The target is acyl carrier protein from Paenibacillus.

Target sequence: MITKVDGLKNFIASICQEKMNIAIPEVIDTEGAVETVFQLDSISMFELIVNLEDKYDTKVPDDDIERIGRMNLHELCNYFEERTVAHG

Starting antibody Fv, numbered sequentially along each chain: VH: QVQLKQSGPGLVAPSQSLSITCTVSGFSLSSSIMSWVRQPPGKGLEWLGVIFSNGLTAYNSALKSRLTISKDNSKSQVFLKMNSLQSEDTARYYCASFDTGILLLDYWGQGTSVTVSA VL: DVLMTQSPLSLPVSLGDQASISCRSSQSLALSEDNSALEWYLQKPGQSPKLLIYKASNRASGVPNRFSGSGSGTDFTLKISRVEAEDLGVYYCFQKLELPLTFGGGTKLEIK

Predicted structure:
């Protein structure tokens, strides 16, 4: 069974590897900050946000951008799921 | 073949606005990340800001109140607008593209020389 | 903001010499033990800057083997093993760890 968090983890790993040529840890820490776990600089973090906006069909407010990189996978999953429910 | 061609005025009066256009070819602007950098005569490089593929922007904090970066994907054009120019804004202004494969400033325009006459 | 400090400001060399350029950041640029958000650019006279090195030590496409980057944390070095005439110009380090992105002040490589 693929959980929503596992699905998000796999999506982020795919974006990092395929679009940004970032090596993926063999074990992905779901409790660590996304920017640290995936070794994202400021540009790659913003590019990840762009791809998450496309995935969830939503827009991240400017005020949330810095905070998103510090979220873990659980928090990030909840963040985007809540925003898609608000539109639905 | 990737090309970034710049156009815009070379001479600007103090307190007026600067507008520079960067026309890109060889890649899709709609999937690209573009940045602006300036260089005063005889001095180093200063990063001005970035626009992401979806239009999200970020700016040099010292200049944020005077800068706007925008784009038109259908015309393959990126725009730099800067208000309230002063003599200190005299510089060569570059557009540059982050390579989507590894996100590096790998492609640069020829630059636009802008003089703000006192 | 991350302050980037380069030394020397000017580096006179003879062709064939080894050259070494230093860059120091005001905070760590480490993303991991082997990954730093640090790049090197060369601006030849009258030209736009061109990427040489990324992630502190990786050569960009088409960059000759005589260029090598090293360092981690806050201290980084660019070396040119045998300087050629085409290597002359101003070298800039550049951090991509956090916004605003910042360049070092530049090091001019010139003939003695």
């Amino acid at each position: 069974m693929i959980t929503k968090v596992d699905g998000l983890k796999n999506f982020i790993a795919s974006i990092c590897q395929e679009k940004m040529n970032i090596a993926i840890p063999e074990v992905i820490d779901t409790e660590g900050a996304v920017e640290t776990v995936f070794q994202l600089d400021s540009i790659s973090m913003f590019e990840l946000i762009v791809n998450l906006e496309d995935k969830y069909d939503t827009k991240v407010p400017d005020d949330d951008i810095e905070r998103i990189g510090r979220m873990n996978l659980h928090e990030l999953c909840n963040y985007f799921e809540e925003r898609t429910v608000a539109h639905g | 073949q990737v090309q970034l061609k710049q156009s815009g005025p070379g001479l600007v009066a103090p307190s007026q606005s600067l507008s520079i256009t960067c026309t890109v070819s060889g890649f899709s602007l709609s999937s690209s990340i573009m940045s602006w950098v300036r260089q005063p005569p005889g001095k180093g490089l200063e990063w001005l800001g970035v626009i992401f593929s979806n239009g999200l922007t970020a700016y040099n904090s010292a200049l944020k109140s005077r800068l706007t970066i925008s784009k038109d994907n259908s015309k393959s054009q990126v725009f730099l607008k800067m208000n309230s120019l002063q003599s200190e804004d005299t510089a060569r202004y570059y557009c540059a593209s982050f390579d989507t494969g590894i996100l590096l400033l790998d492609y640069w325009g020829q630059g636009t020389s802008v003089t703000v006459s006192a | 903001d991350v302050l980037m400090t380069q030394s020397p400001l000017s580096l006179p060399v003879s062709l064939g010499d080894q050259a070494s350029i230093s860059c120091r950041s005001s905070q760590s640029l480490a993303l991991s033990e082997d990954n730093s958000a640090l790049e090197w650019y060369l601006q030849k006279p009258g030209q736009s800057p061109k990427l040489l090195i990324y992630k502190a030590s990786n050569r960009a496409s088409g960059v000759p083997n005589r260029f090598s980057g090293s360092g981690s944390g806050t201290d980084f070095t660019l070396k040119i093993s045998r300087v050629e005439a085409e290597d002359l110009g101003v070298y800039y380090c550049f951090q991509k760890l956090e916004l605003p992105l910042t360049f070092g002040g530049g090091t001019k490589l010139e003939i003695k």

All structures and binding outcomes here are predictions from a modeled interface, not measurements.

Step 1 combines heavy-chain F52→W and I102→M with light-chain L31→N and L101→R. On the target, F52 contacts I43 and F46, I102 meets N21, L31 lies along Q39 to D41, and L101 touches I43. The set is predicted to destabilize the complex severely and is dropped. No reliable pose emerges, so the cause is uncertain, though a charged arginine beside nonpolar target I43 is a plausible liability.

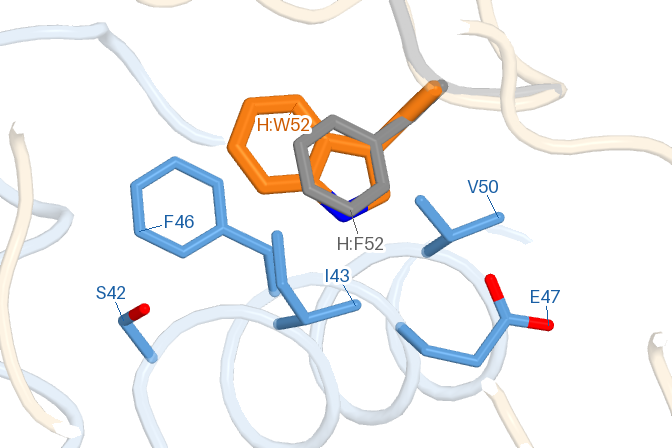
Heavy-chain F52→W, overlaid on the earlier pose near target I43, F46, E47 and V50, with the old side chain gray, the new one orange and target residues blue. Only one of the repeated predictions is pictured each time, with dashes for its possible hydrogen bonds; the text counts only contacts that most of the models share.

Step 2 tries heavy-chain F52→L and L103→W with light-chain L31→S. Besides the F52 and L31 contacts just described, this involves the packing of L103 against target M20, I43 and S44. Computed binding goes down sharply, and the starting design stays. Again the model cannot place the antibody with confidence; resizing three nonpolar contact residues may spoil the fit.

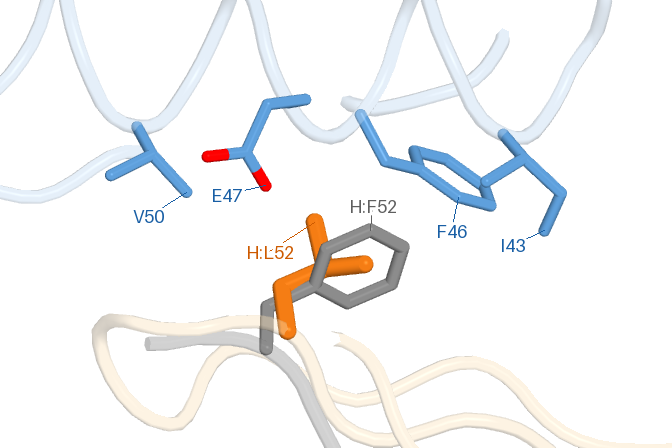
Heavy-chain F52→L beside target I43, F46, E47 and V50.

Step 3 makes heavy-chain L56→T, at a contact with target F46 and I65, and light-chain L31→S and S32→E, where both old residues touch target Q39 and the serine hydrogen-bonds to it. The variant is far less likely to bind, by the model, and is set aside. T56 retains only target F46, while S31 and E32 merely graze target T36. Losing their hold on target Q39 to D41 probably outweighs a new hydrogen bond from heavy-chain S53 to target E47.

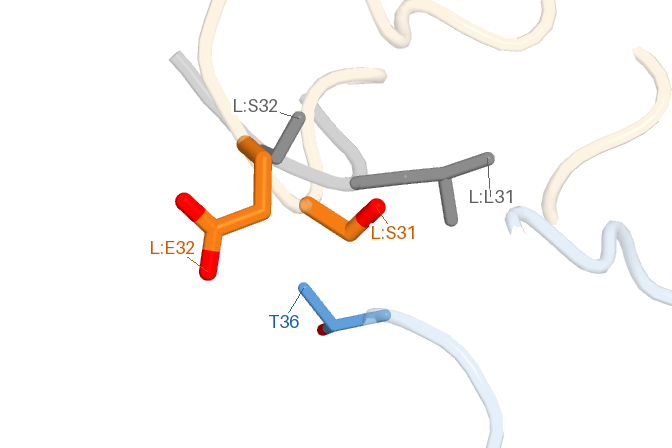
Light-chain L31→S and S32→E near target T36, with the old binder overlaid on the new pose.

Step 4 pairs heavy-chain I102→N, next to target N21, with light-chain S32→G, which removes the side chain bonded to target Q39. The pair is predicted to boost binding, giving a new best design so far. N102 hydrogen-bonds to target N21, and G32 only brushes Q39. An amide probably suits that polar neighbor better than isoleucine does, although neither substitution is tested alone.

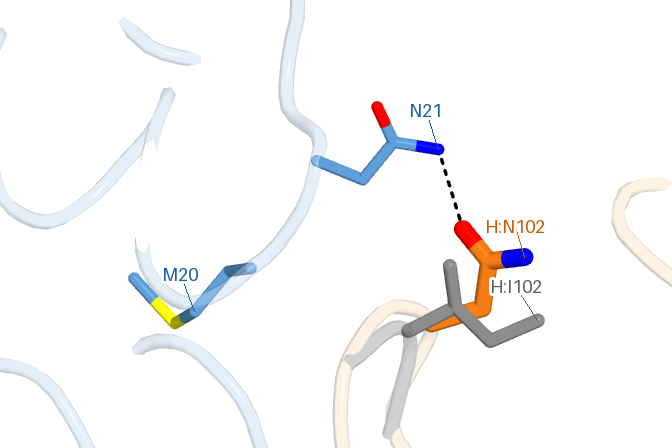
Heavy-chain I102→N beside target M20 and N21.

Step 5 introduces heavy-chain N54→K and L103→W with light-chain K96→Y and L101→H. N54 hydrogen-bonds to target E53, K96 forms a salt bridge with target D41, and both leucines contact target I43. Computed binding falls steeply, and nothing is kept. W103 additionally reaches target E47 and H101 bonds to target S42, but the salt bridge disappears, along with hydrogen bonds to target E53, N21 and Q39. The new contacts apparently cannot replace these polar pairings.

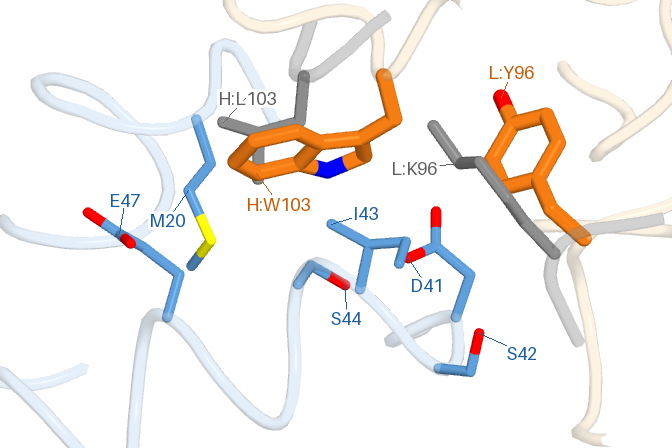
Heavy-chain L103→W and light-chain K96→Y with target M20, D41 to S44 and E47.

Step 6 changes two leucines that contact target F46: heavy-chain L56→N and light-chain L99→N, the latter also lying against target S42. This is predicted to diminish binding, so both leucines stay. N56 keeps the F46 contact and bonds to target K59, but N99 only skims S42, and heavy-chain N102 loses its hydrogen bond. Polar amides probably cover the target's aromatic ring less well than leucines.

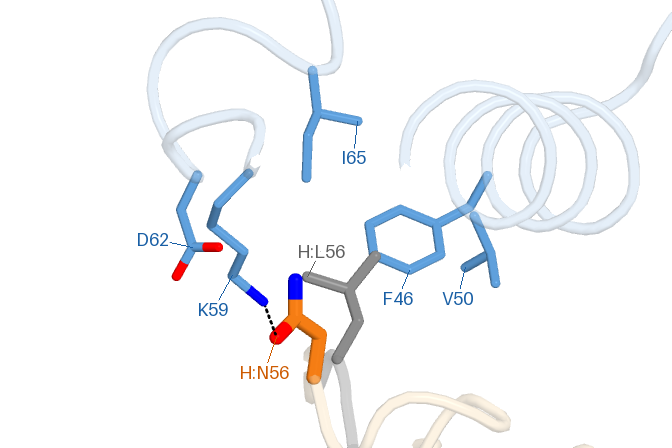
Heavy-chain L56→N among target F46, V50, K59, D62 and I65.

Step 7 tests light-chain A37→S, E98→F and L99→I. A37 and E98 lightly touch target D41 and S42, respectively, while L99 rests against S42 and F46. Computed binding is essentially unchanged, and the variant is not adopted. I99 gives up target F46 and heavy-chain N102 loses its bond, perhaps offset by new packing from light-chain L31 and L97 against target L40 and D41.

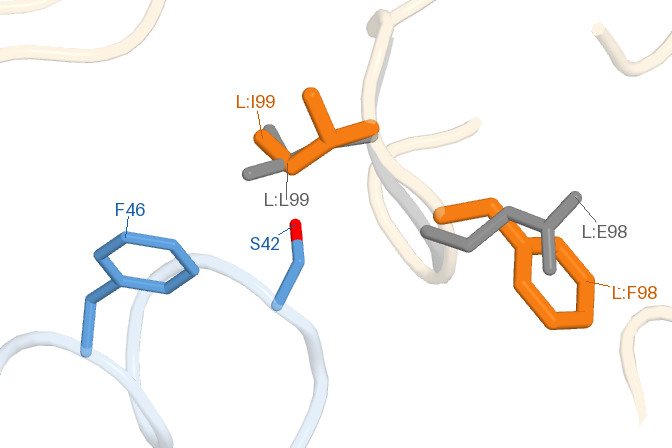
Light-chain L99→I and E98→F near target S42 and F46.

Step 8 brings together heavy-chain I33→M and light-chain K55→R and L97→Y. I33 contacts target E47, K55 grazes target N21, and L97 shares a backbone hydrogen bond with target S42. By the model, this variant is about as likely to bind, so the best design so far stands. M33 adds target I43 and R55 bonds to the backbone of N21, while heavy-chain N102 loses its own bond there. Y97 preserves the S42 bond, as expected of an interaction between backbones.

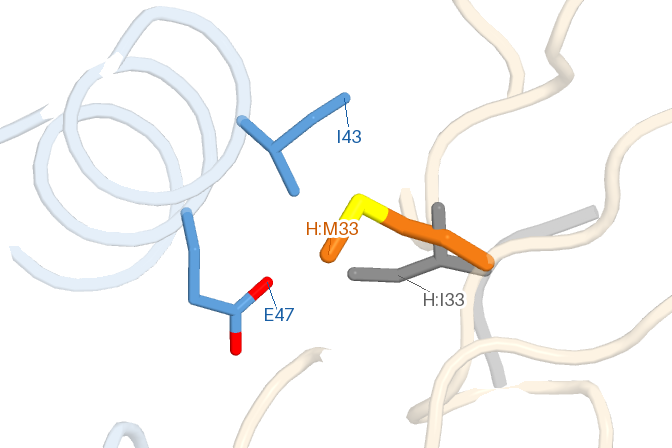
Heavy-chain I33→M beside target I43 and E47.

Step 9 makes heavy-chain S53→G with light-chain L97→K and E98→F. S53 is in slight contact with target V50; L97 bonds to the backbone of target S42, which E98 just reaches. The substitutions are predicted to stabilize the complex and are carried forward. G53 has no steady contact, K97 still bonds to S42, and F98 remains peripheral. Heavy-chain L56 now meets target V50, so glycine may let its loop settle closer, but the credit belongs to the group.

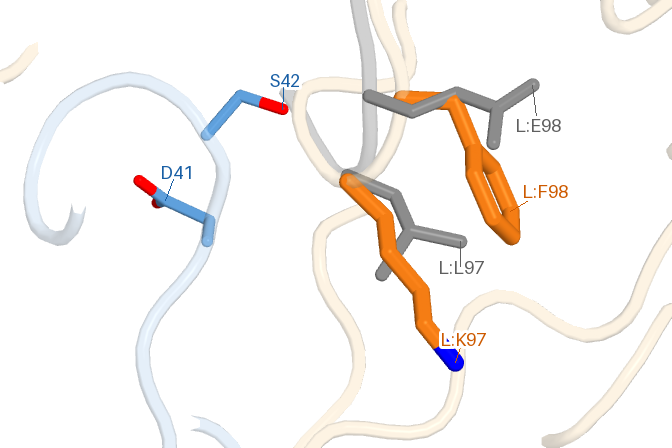
Light-chain L97→K and E98→F near target D41 and S42.

Step 10 combines heavy-chain N54→E and G101→Q with light-chain D34→H and K96→Y. N54 and K96 pair with target E53 and D41, while G101 skims target K19 to N21 and D34 skims target Q39. The model makes binding much less likely, and the set is discarded. Q101 gains a bond to the backbone of target E18, but both pairings with acids vanish, as in step 5. The repetition suggests that at least one matters greatly, and target E53 may also repel the new glutamate.

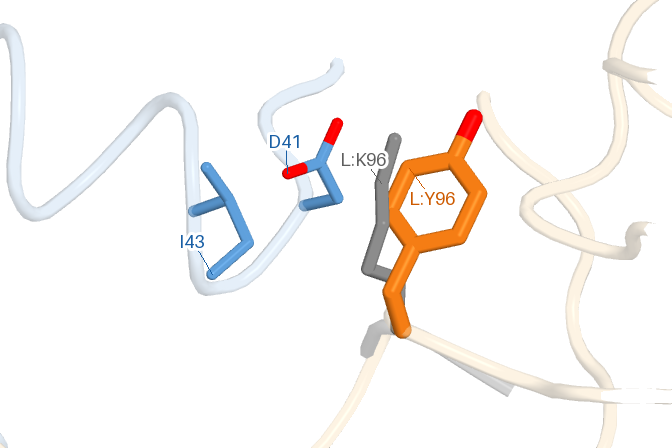
Light-chain K96→Y beside target D41 and I43.

Step 11 applies heavy-chain F52→W and light-chain L31→N. F52 now lies against target I43, F46, E47 and V50, and L31 against target Q39 and D41. Computed binding goes down, so neither is retained. Both new residues hydrogen-bond to the target backbone, yet N31 loses D41, and heavy-chain L56 and A58 lose their packing against target V50 and F46, respectively. The larger ring may displace its neighbors, and new hydrogen bonds often gain little because they replace bonds to water.

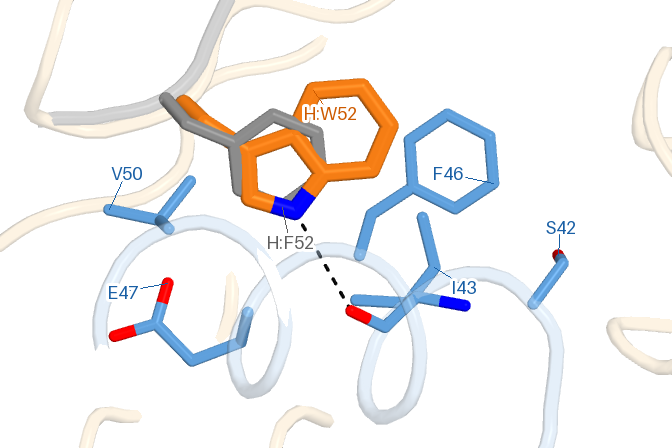
Heavy-chain F52→W with target I43, F46, E47 and V50.

Step 12 makes F98→T in both chains and adds light-chain G32→L. Heavy-chain F98 rests on target I43, light-chain F98 brushes target S42, and G32 brushes target T36 and Q39. The combination is predicted to diminish binding greatly and is dropped. L32 gains packing against Q39 and light-chain T98 stays marginal, but heavy-chain T98 and L103 both lose their grip on I43. Uncovering that hydrophobic target residue is the likeliest cost.

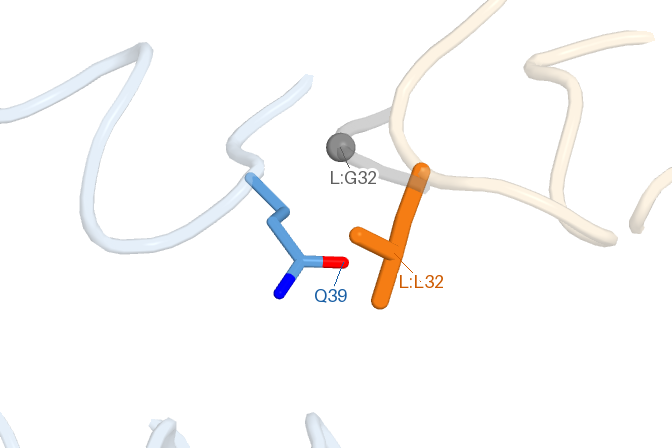
Light-chain G32→L beside target Q39, with the old binder overlaid on the new pose.

Step 13 introduces heavy-chain G55→D and D106→K with light-chain E33→P and L99→I. Of the old residues, only L99 has steady contacts, with target S42 and F46. Computed binding goes up, and this becomes the best design so far. D55 and K106 make no lasting contact, P33 grazes target Q39, I99 keeps only S42, and light-chain L31 regains target L40. These contacts do not readily explain the gain; proline may stiffen its loop, or the more positive net charge may suit this acidic site.

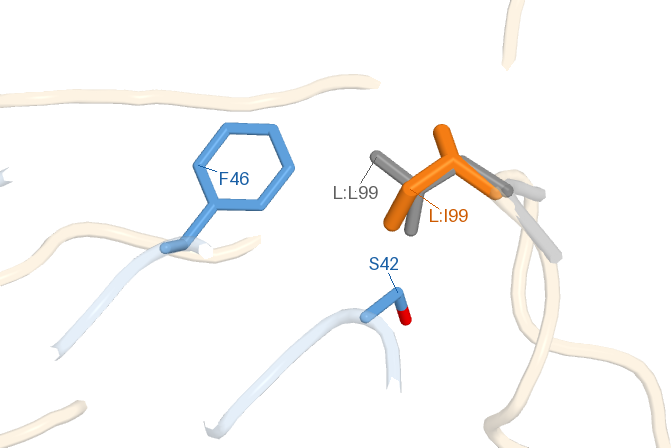
Light-chain L99→I near target S42 and F46.

Step 14 tries light-chain N35→L and F98→W, where N35 hydrogen-bonds to target Q39 and F98 lightly touches target S42. Predicted stability hardly moves, and the pair is not kept. L35 lies against Q39, while W98 stays at the margin. Packing seems able to stand in for this particular hydrogen bond.

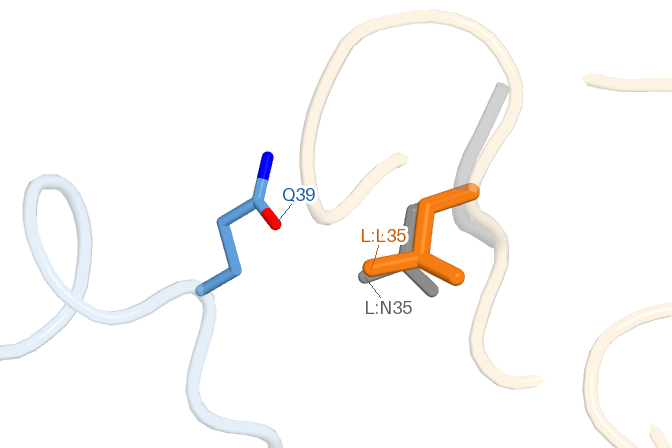
Light-chain N35→L beside target Q39.

Step 15 makes light-chain G32→S and F98→V, at glancing contacts with target Q39 and S42. Computed binding holds about level, leaving the best design so far in place. The restored serine again bonds to and rests against Q39, and V98 only skims S42. This suggests that the serine's bond adds little and that light-chain position 98 is tolerant.

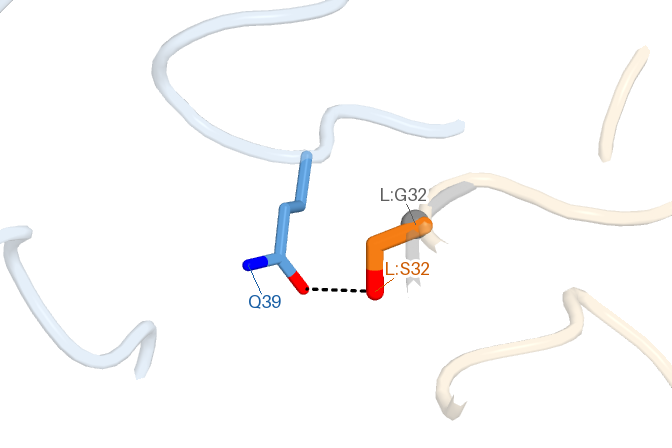
Light-chain G32→S beside target Q39.

Step 16 joins heavy-chain F52→Q to light-chain L31→F, N35→D and K97→R. On the target, F52 covers I43, F46, E47 and V50, L31 spans Q39 to D41, N35 bonds to Q39, and K97 grazes D41 and S42. The set is predicted to destabilize the complex and is rejected. F31 preserves the leucine's contacts and R97 forms a salt bridge with target E35, but D35 disengages. Q52 bonds to E47 while leaving I43 and F46, and heavy-chain N54 loses target V50 and E53. Removing the aromatic ring plausibly loosens this whole patch.

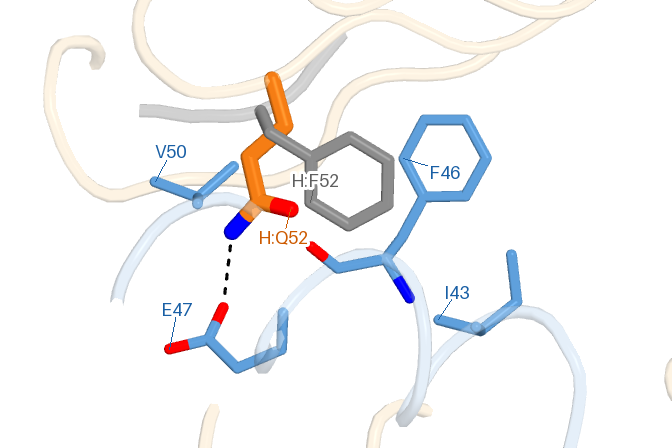
Heavy-chain F52→Q among target I43, F46, E47 and V50.

Step 17 tests heavy-chain I33→E and L56→D with light-chain A37→I. I33 contacts target E47, L56 contacts target F46 and V50, and A37 just reaches target D41. Binding becomes far less likely, by the model, and the variant is discarded. I37 rests against D41 and D56 forms a salt bridge with target K59, but E33 sits near target E47 and D56 near target E53. Repulsion between like charges probably dominates, as heavy-chain F52 loses some packing and N54 its hydrogen bond.

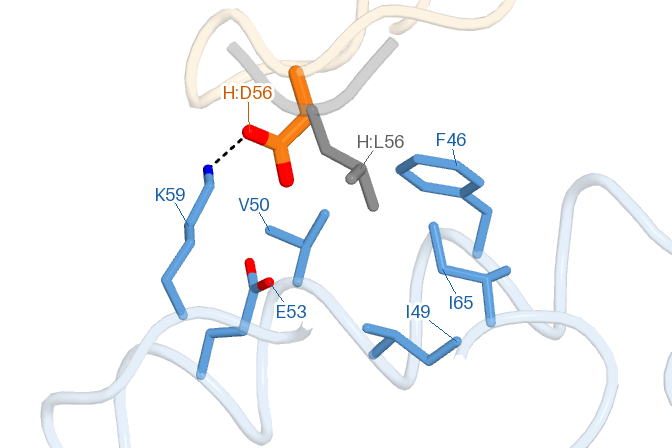
Heavy-chain L56→D near target F46, V50, E53 and K59.

The best design overall comes from step 13 and is predicted to bind far better than the start. It carries heavy-chain S53→G, G55→D, I102→N and D106→K, and light-chain S32→G, E33→P, L97→K, E98→F and L99→I.

Final design: VH: QVQLKQSGPGLVAPSQSLSITCTVSGFSLSSSIMSWVRQPPGKGLEWLGVIFGNDLTAYNSALKSRLTISKDNSKSQVFLKMNSLQSEDTARYYCASFDTGNLLLKYWGQGTSVTVSA VL: DVLMTQSPLSLPVSLGDQASISCRSSQSLALGPDNSALEWYLQKPGQSPKLLIYKASNRASGVPNRFSGSGSGTDFTLKISRVEAEDLGVYYCFQKKFIPLTFGGGTKLEIK

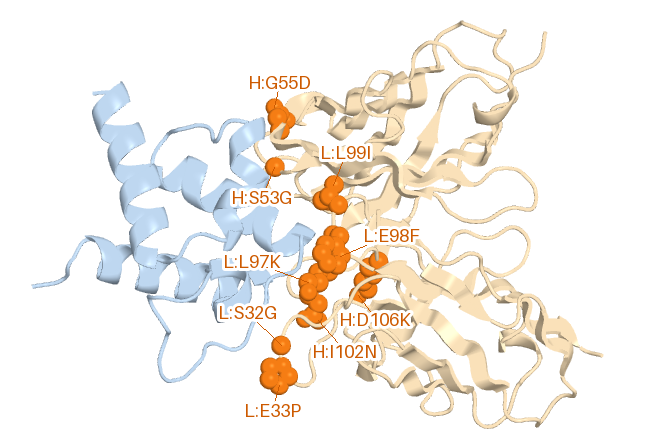
The final complex, with the target pale blue, the binder pale orange and side chains that differ from the start as orange spheres.

For this target, the predictions favor a nonpolar cover over the helical face bearing I43, F46 and V50. Heavy-chain F52, L56, F98 and L103 and light-chain L101 supply it, and every variant that replaces one of these phenylalanines or leucines fares worse, though always alongside other substitutions. They also favor a hydrophobic light-chain residue 31 along target Q39 to D41, lysine at light-chain 96 to pair with target D41 while bonding to S42 through the backbone, and a neutral hydrogen-bond donor at heavy-chain 54 for target E53.

The predicted gains come from grouped changes around this core. They include asparagine at heavy-chain 102, although its bond to target N21 does not persist in the final model, and light-chain positions 97 and 98 accept varied side chains. The predictions argue against placing acids near target E47 or E53, putting tryptophan at heavy-chain 52 or 103, or trading central nonpolar packing for extra hydrogen bonds.